The starting design is a nanobody that lies across helices and loops of its target, the ATP synthase epsilon chain from a Thermoleophilia bacterium. All structures and outcomes here are computed, and none comes from an experiment.

Target: MAEFTLFPAKVVTPEGIAFDGEVQQLEVTSSAGGLGILARRSPVVADLKMGHIRAQLADGSWKVWASAEGFAQASDSTATIVVEDAIALQDIVASTATEWAQTGRERLAAAGDDVAEAKAAAHEVAWGEHLLALQGTETLTKH

Starting nanobody: QVQLQESGGGLVQPGGSLRLSCAASGTSDIRFGAGWYRQAPGKERELVASITSSGRTNYAESVEGRFTISRDNVKNTLYLQMNSLKPEDTAMYYCRDRFTRSWGQGTQVTVSS

Modelled complex:
């Protein structure tokens, strides 16, 4: 059922390899918008913003991760996505994401005039809220 | 406000054991996930072990079976039990808190005769 040539792809985070397998295509959230990656394309490097990664498997099904900032690098034979965080849609736990966002808001409130701390805290609020927003978004698994 | 403090490193003979601790305080919070990393002179920092918010663990192939990551969420403390130590385990060991994405200062582990 593969409509496109399979190629190896990896999703790598500081916590380890989130995915290592063959895919028909990848979709990532670049700073310039959604970006699709197929086999035997010209080499590409893209900066990634907070968003999602979608991988179409050989059977045509999609696997989806919430993803933080990073980069995608694709060559003629393989692709590697390196992000600061990634969690599969099926692994998002709403109560944990809620606690993440709430802990981030408490951190932000305590930051005072420390601009770097406030920016870091706001990032984690956005991450927790992003996880909650993506949970239950079944349309990402059907395209 | 981020405070990650590693301890427990030292000099040990091959085959020995050490237990590293990483005490998190301030804005650091290991209940959302954390990991241990190491950097030997002239090498890039590498993942040694990680633990997710749900408690699932991951280990570098070079340490699997010898090292055990664990945590105490009440004490906000991460641990690394290192058994059967080898000279190639010599490195500065750092903890990382996934929530703040911050690093500790490191603790030196030296394995030599």
């Amino acid at each position: 059922m593969a409509e496109f040539t399979l190629f190896p792809a990896k999703v790598v985070t500081p916590e380890g390899i989130a995915f290592d397998g063959e895919v028909q295509q990848l979709e990532v959230t670049s700073s310039a918008g959604g970006l699709g990656i197929l086999a035997r394309r010209s080499p590409v490097v893209a900066d990634l913003k907070m968003g999602h990664i979608r991988a179409q498997l050989a059977d045509g099904s999609w696997k989806v991760w919430a993803s933080a900032e990073g980069f995608a690098q694709a060559s003629d034979s393989t692709a590697t996505i390196v992000v600061e965080d990634a969690i599969a849609l099926q692994d998002i736990v709403a109560s944990t994401a809620t606690e993440w966002a709430q802990t981030g808001r408490e951190r932000l409130a305590a930051a005072g005039d420390d601009v770097a701390e406030a920016k870091a805290a706001a990032h984690e609020v956005a991450w927790g809220e992003h996880l909650l927003a993506l949970q239950g978004t079944e349309t990402l698994t059907k395209h | 406000q981020v405070q990650l403090q590693e301890s427990g490193g030292g000099l040990v003979q091959p085959g020995g054991s050490l237990r590293l601790s990483c005490a998190a305080s301030g804005t650091s919070d290991i209940r959302f996930g954390a990991g241990w990393y190491r950097q030997a002179p002239g090498k890039e920092r590498e993942l040694v072990a990680s633990i997710t918010s749900s408690g699932r663990t991951n280990y570098a192939e070079s340490v699997e079976g010898r090292f055990t990551i664990s945590r105490d969420n009440v004490k906000n403390t991460l641990y690394l039990q290192m058994n059967s130590l080898k000279p190639e385990d010599t490195a500065m060991y750092y903890c990382r808190d996934r929530f703040t994405r911050s690093w500790g200062q490191g603790t030196q582990v030296t394995v030599s005769s």

Residues are numbered sequentially along each chain, with no antibody scheme. The nanobody's CDR1 rests on a helix carrying the target's T96, E99, W100, T103 and R107. Its CDR2 and framework meet the target's loop at P14 and E15, while CDR3 points arginines at the target's acidic E15, E84, D85 and E124. Each round mutates the parent, the best design so far, and is judged against it. Mutations are always in the nanobody.

## Round 1: F32H and N58K

F32H replaces a CDR1 ring that lies against the target's T96, E99, W100 and T103. N58K replaces a CDR2 side chain that hydrogen bonds to the backbone of target E15.

The pair is expected to hurt badly, and no reliable pose emerges. Histidine is more polar than phenylalanine, and lysine may overshoot a short hydrogen bond, so either could be responsible.

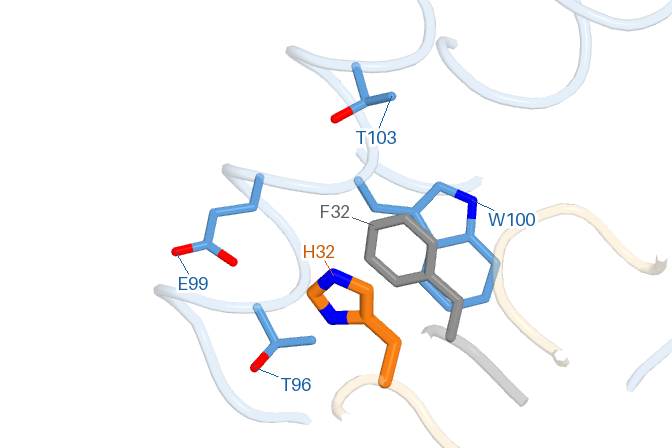
F32H beside target T96, E99, W100 and T103, with the old side chain in gray, the new one in orange and target residues in blue. The close-ups each come from a single predicted structure, whose polar contacts are dashed; the text counts only contacts that most of the models share.

## Round 2: T27W and F99R

In the nanobody, T27 touches the target's R107, and F99 sits against its W100, T103 and E124. The mutations are T27W and F99R.

This variant is a better predicted binder and becomes the parent. W27 spreads over target T103, E106 and R107. R99 still leans on W100 and T103 and adds a salt bridge to E124, while nanobody R101 gives up its bridges to E124 and D85. Both the broader ring and the new charge pair plausibly contribute.

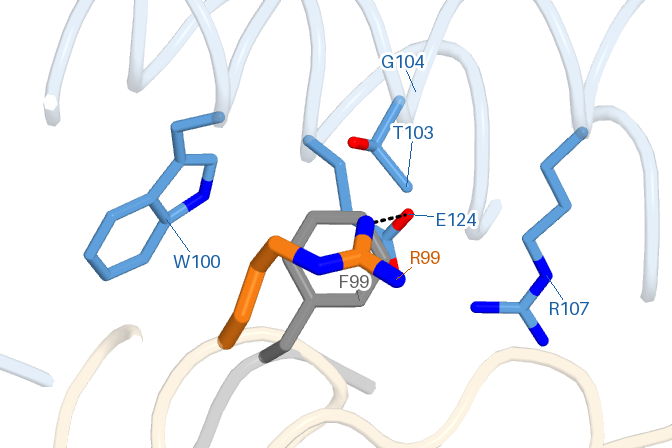
F99R among target W100, T103, G104, R107 and E124.

## Round 3: D29N, I30F and T52S

D29N and I30F in CDR1 and T52S in CDR2 all change residues with no lasting contact with the target.

Together they are predicted to stabilize the complex, and all three pass into the new parent. The new side chains make no steady contact either. Nanobody R31 shows a hydrogen bond to target T103, and nanobody R99 sits near the like-charged target R107. The contacts don't explain the gain, though a change in loop shape might.

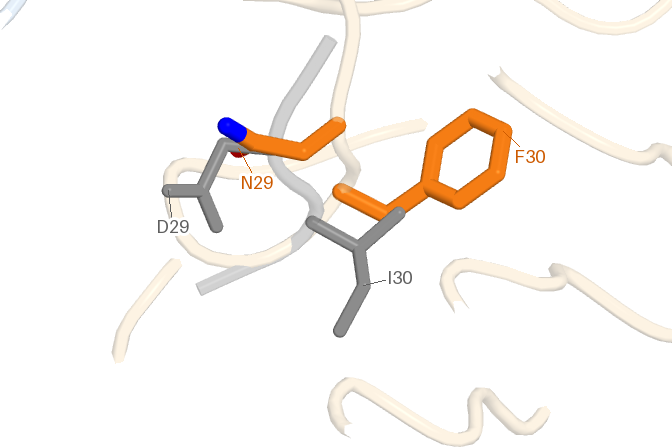
D29N and I30F, with no target residue near enough to draw.

## Round 4: N58R, R98N and R99I

N58R alters the hydrogen bond donor to the target's E15 backbone. R98N removes an arginine that touches target E15 and W100 and pairs with D85, and R99I removes the partner of target E124.

The result is a far poorer predicted binder, with no dependable pose. Losing two positive charges opposite an acidic surface is a likely cause, although N58R may share the blame.

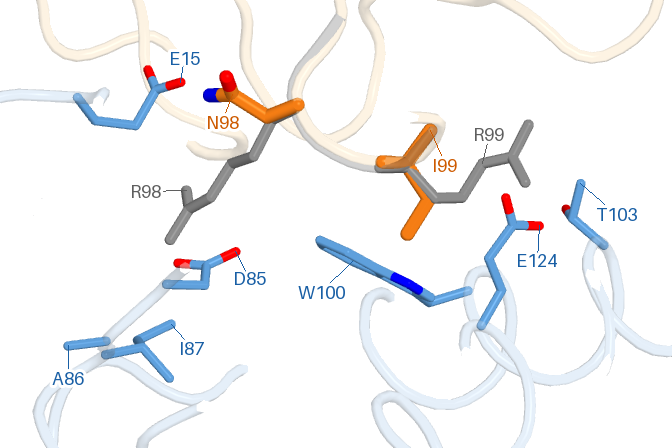
R98N and R99I, overlaid on the parent's pose, with target E15, D85, W100 and E124 among the residues drawn.

## Round 5: F32Y and I51R

F32Y adds a hydroxyl to the ring resting on target T96, E99 and W100. I51R changes a residue that only grazes target E15.

These mutations are expected to hurt. Y32 stays on T96 and W100 and hydrogen bonds to E99, but nanobody R31 loses its bond to target T103. R51 remains as peripheral as the isoleucine. The hydroxyl may disturb CDR1, or the arginine may fit the nanobody's own fold poorly.

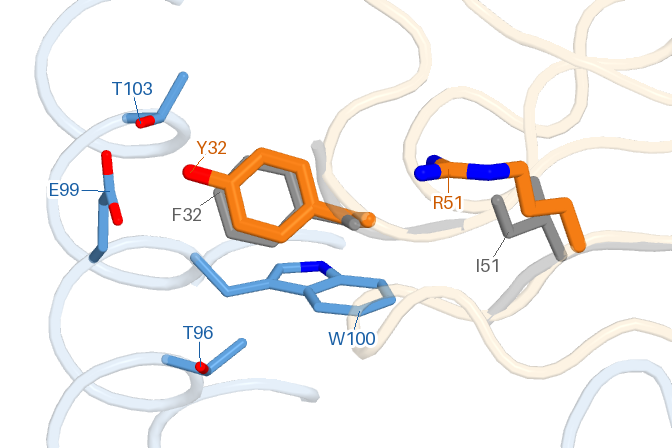
F32Y and I51R, shown with target T96, E99, W100 and T103.

## Round 6: R31G and S50R

Nanobody R31 forms a salt bridge with target E99 and a hydrogen bond with T103, while nanobody S50 nestles against target E15 and bonds to its backbone. They change by R31G and S50R.

This is predicted to destabilize the complex severely, and the nanobody finds no convincing placement. Glycine cannot replace the arginine's contacts, and a long side chain at 50 may crowd the loop despite its complementary charge.

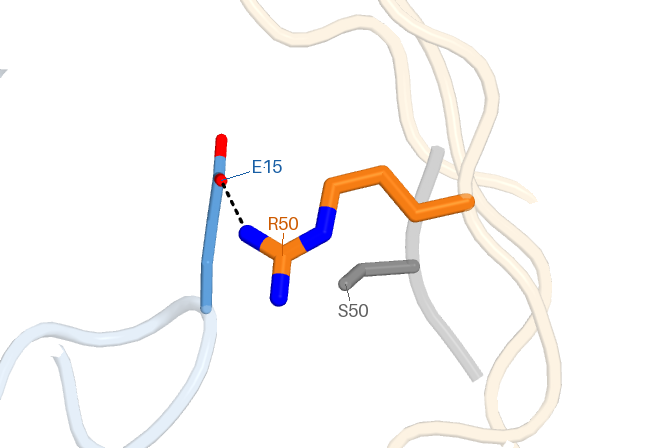
S50R next to target E15.

## Round 7: W27T and S53M

W27T takes the large ring off target T103, E106 and R107. S53M lengthens a CDR2 residue that just brushes target T96.

The variant is a poorer predicted binder, and its pose shifts. M53 settles against target I92, V93, T96 and W100, but T27 holds no steady contact, and framework Y37 trades target P14 for the backbone of E15. The new hydrophobic patch apparently fails to repay what is lost.

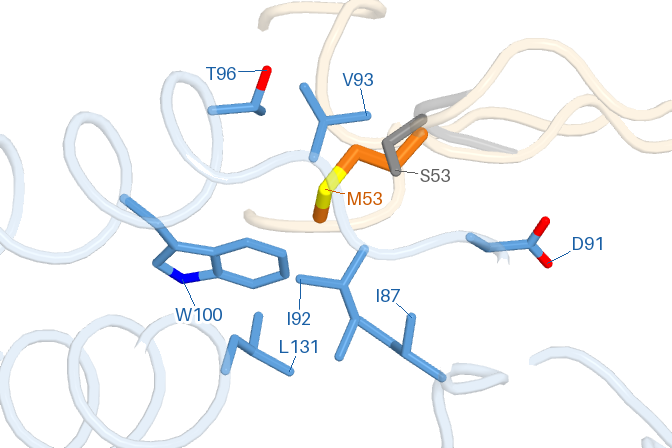
S53M, with the parent overlaid on the new pose, near target residues including I92, V93, T96 and W100.

## Round 8: R98F and R101A

R98F replaces the arginine paired with target D85. R101A truncates another, which in this parent pairs with target E69 and rests on E84.

The mutations are expected to hurt a great deal, leaving no trustworthy pose. Neither new side chain can form a salt bridge, which suggests again that this acidic patch needs positive partners.

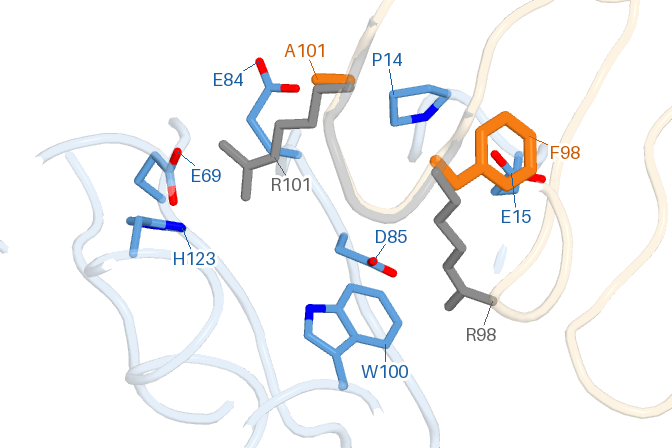
R98F and R101A, overlaid on the parent's pose, with target residues including E69, E84, D85 and W100.

## Round 9: R31G and T100P

R31G removes the side chain that engages target E99 and T103. T100P changes a CDR3 residue lying only loosely near target R107 and E124.

The outcome is a much poorer predicted binder. G31 merely skims target T96, and P100 is as marginal as the threonine. Nanobody R98 and R101 find new polar contacts, but Y37 and S50 lose their hydrogen bonds to the target's P14–E15 loop. The missing arginine, a proline-stiffened CDR3, or both could be at fault.

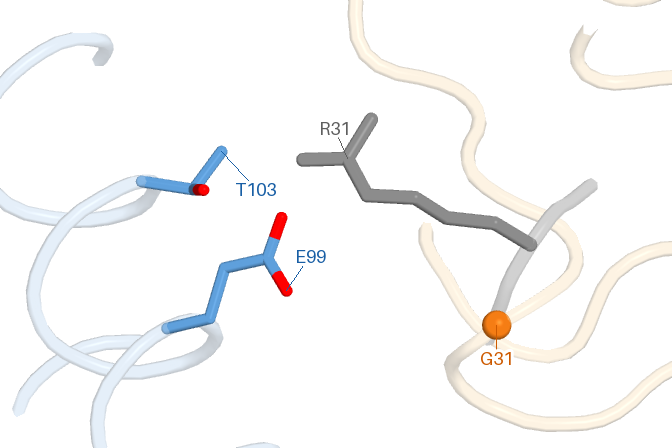
R31G opposite target E99 and T103.

## Round 10: S50N, N58Y and R98F

S50N and N58Y change both CDR2 residues that bond to the target's E15 backbone. R98F changes the arginine touching target E15, W100 and D85.

The combination is predicted to destabilize the complex, and the nanobody docks differently. Y58 now lies on target A110 and F98 on R107, with N50 making only glancing contact. All three original residues touched E15, so they probably help fix the parent's orientation.

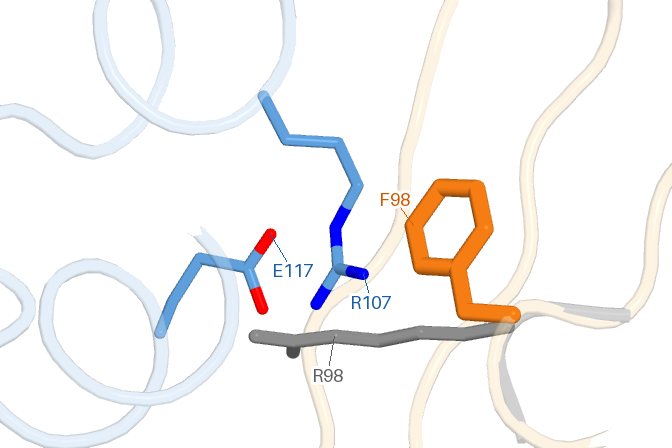
R98F near target R107 and E117, with the parent overlaid on the new pose.

## Round 11: F32Y, A34V and R99K

F32Y revisits the ring on target T96, E99 and W100. A34V enlarges a residue in faint contact with target E15, and R99K changes the side chain spanning target W100, T103 and E124.

Conservative as they look, these mutations are expected to hurt sharply, and no clear pose results. Y32 was compatible with a pose in round 5, so suspicion also falls on valine's bulk and on lysine, which lacks arginine's flat, multiply bonding tip.

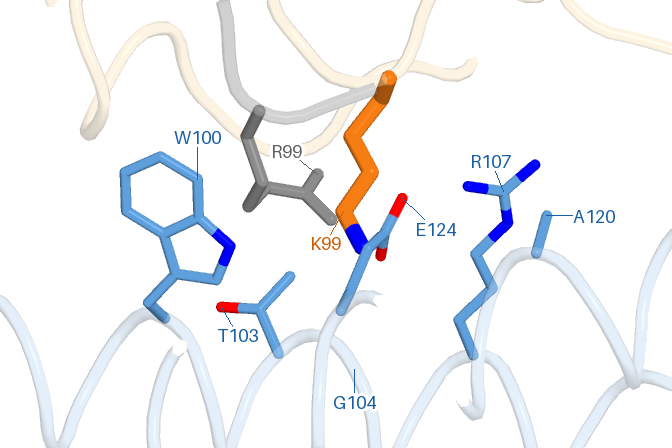
R99K, overlaid on the parent's pose, with target residues including W100, T103, R107 and E124.

## Round 12: R31N and R96K

R31N shortens the partner of target E99 and T103. R96K changes a CDR3 arginine that lies on target P14 and forms salt bridges with E15 and E84.

This variant is a far poorer predicted binder. N31 has no steady contact, and K96 only brushes P14. Lysine keeps the charge but not the salt bridges, so arginine's reach and geometry seem to matter.

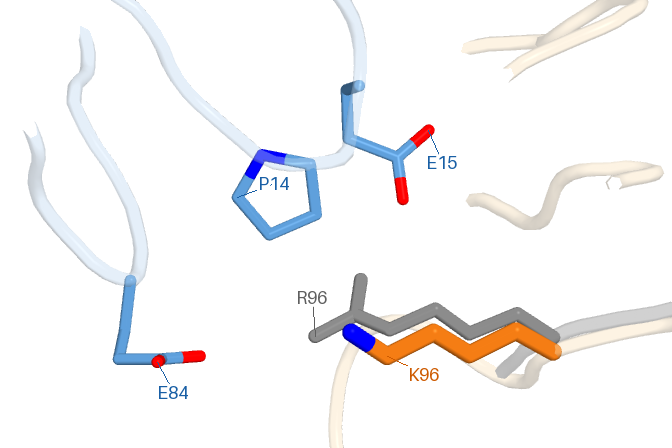
R96K beside target P14, E15 and E84.

## Round 13: W27T and R99F

W27T and R99F undo round 2 while keeping the mutations of round 3. In the parent, W27 covers target T103, E106 and R107, and R99 pairs with target E124.

The reversal is expected to hurt. T27 reaches only R107. F99 fits against target W100, T103, G104 and E124 but cannot form a salt bridge, and nanobody R101 loses its own with target E69. This supports the round 2 pair without separating their contributions.

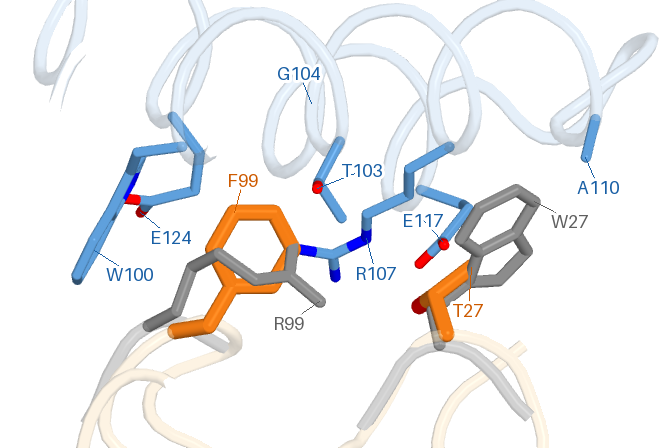
R99F and W27T, with target residues including W100, T103, R107 and E124.

## Round 14: S50H and R101D

S50H puts a ring where serine bonds to the target's E15 backbone. R101D reverses the charge facing target E69 and E84.

The pair is predicted to destabilize the complex greatly, with no credible pose. Aspartate is likely to be repelled by those glutamates, and histidine may be too large for the space at 50.

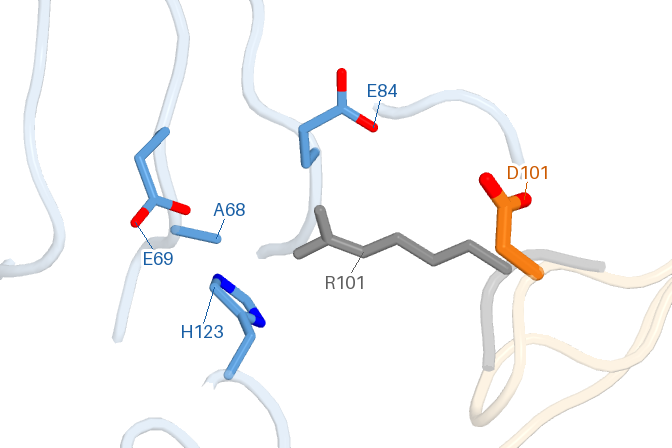
R101D among target A68, E69, E84 and H123.

## Round 15: R31Q, N58R and R101S

R31Q and R101S neutralize the partners of target E99 and E69, respectively. N58R lengthens the residue bonded to the target's E15 backbone.

Once more the variant is a much poorer predicted binder. Q31 hardly reaches E99, S101 loses steady contact, and R58 bonds to the backbone of target I17 instead. Nanobody R98 gains a salt bridge to E15, but R96 loses its bridge to E84 and S50 its backbone bond. The lost charge pairs probably outweigh the replacements.

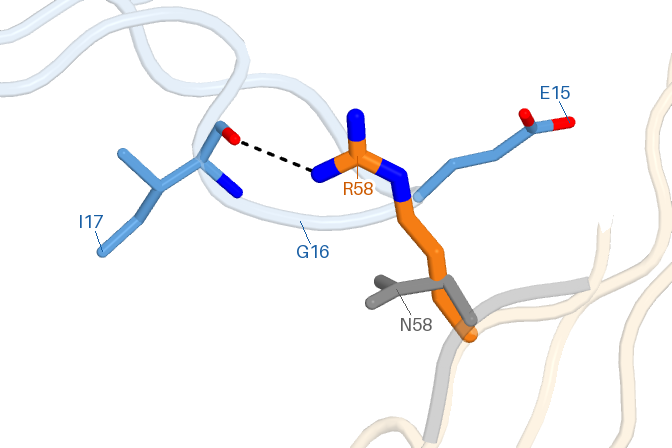
N58R beside target E15, G16 and I17.

## What this target wants

The best design overall comes from round 3 and carries T27W, D29N, I30F, T52S and F99R. It is a far better predicted binder than the start, with a confidently modelled interface.

Final nanobody: QVQLQESGGGLVQPGGSLRLSCAASGWSNFRFGAGWYRQAPGKERELVASISSSGRTNYAESVEGRFTISRDNVKNTLYLQMNSLKPEDTAMYYCRDRRTRSWGQGTQVTVSS

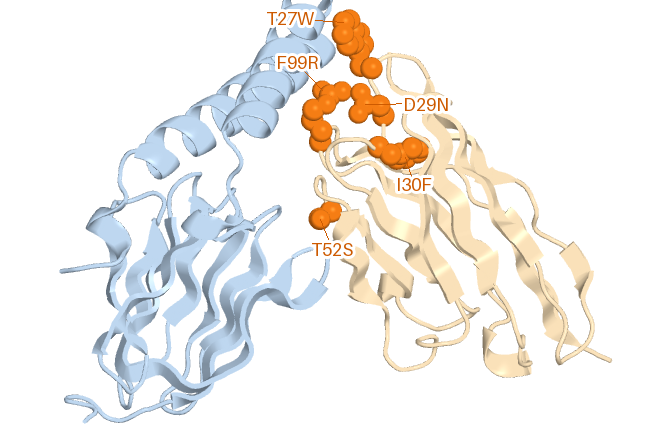
The final complex, with the target in pale blue, the nanobody in pale orange and the side chains that differ from the start as orange spheres.

The predictions favor arginines facing the target's acidic residues: R31 for E99, R96 for E15 and E84, R98 for D85, R99 for E124, and R101 for E69. Along the target's helix they favor aromatic rings, with nanobody W27 over T103, E106 and R107, and F32 over T96, E99 and W100. At the target's P14–E15 loop they favor backbone hydrogen bonds from framework Y37 and the small, polar S50 and N58.

They disfavor neutralizing or reversing those arginines, substituting lysine, enlarging positions 50 and 58, and making the ring at 32 more polar. Because the mutations always came in groups, these preferences are inferred from recurring patterns, and none is established for a single position alone.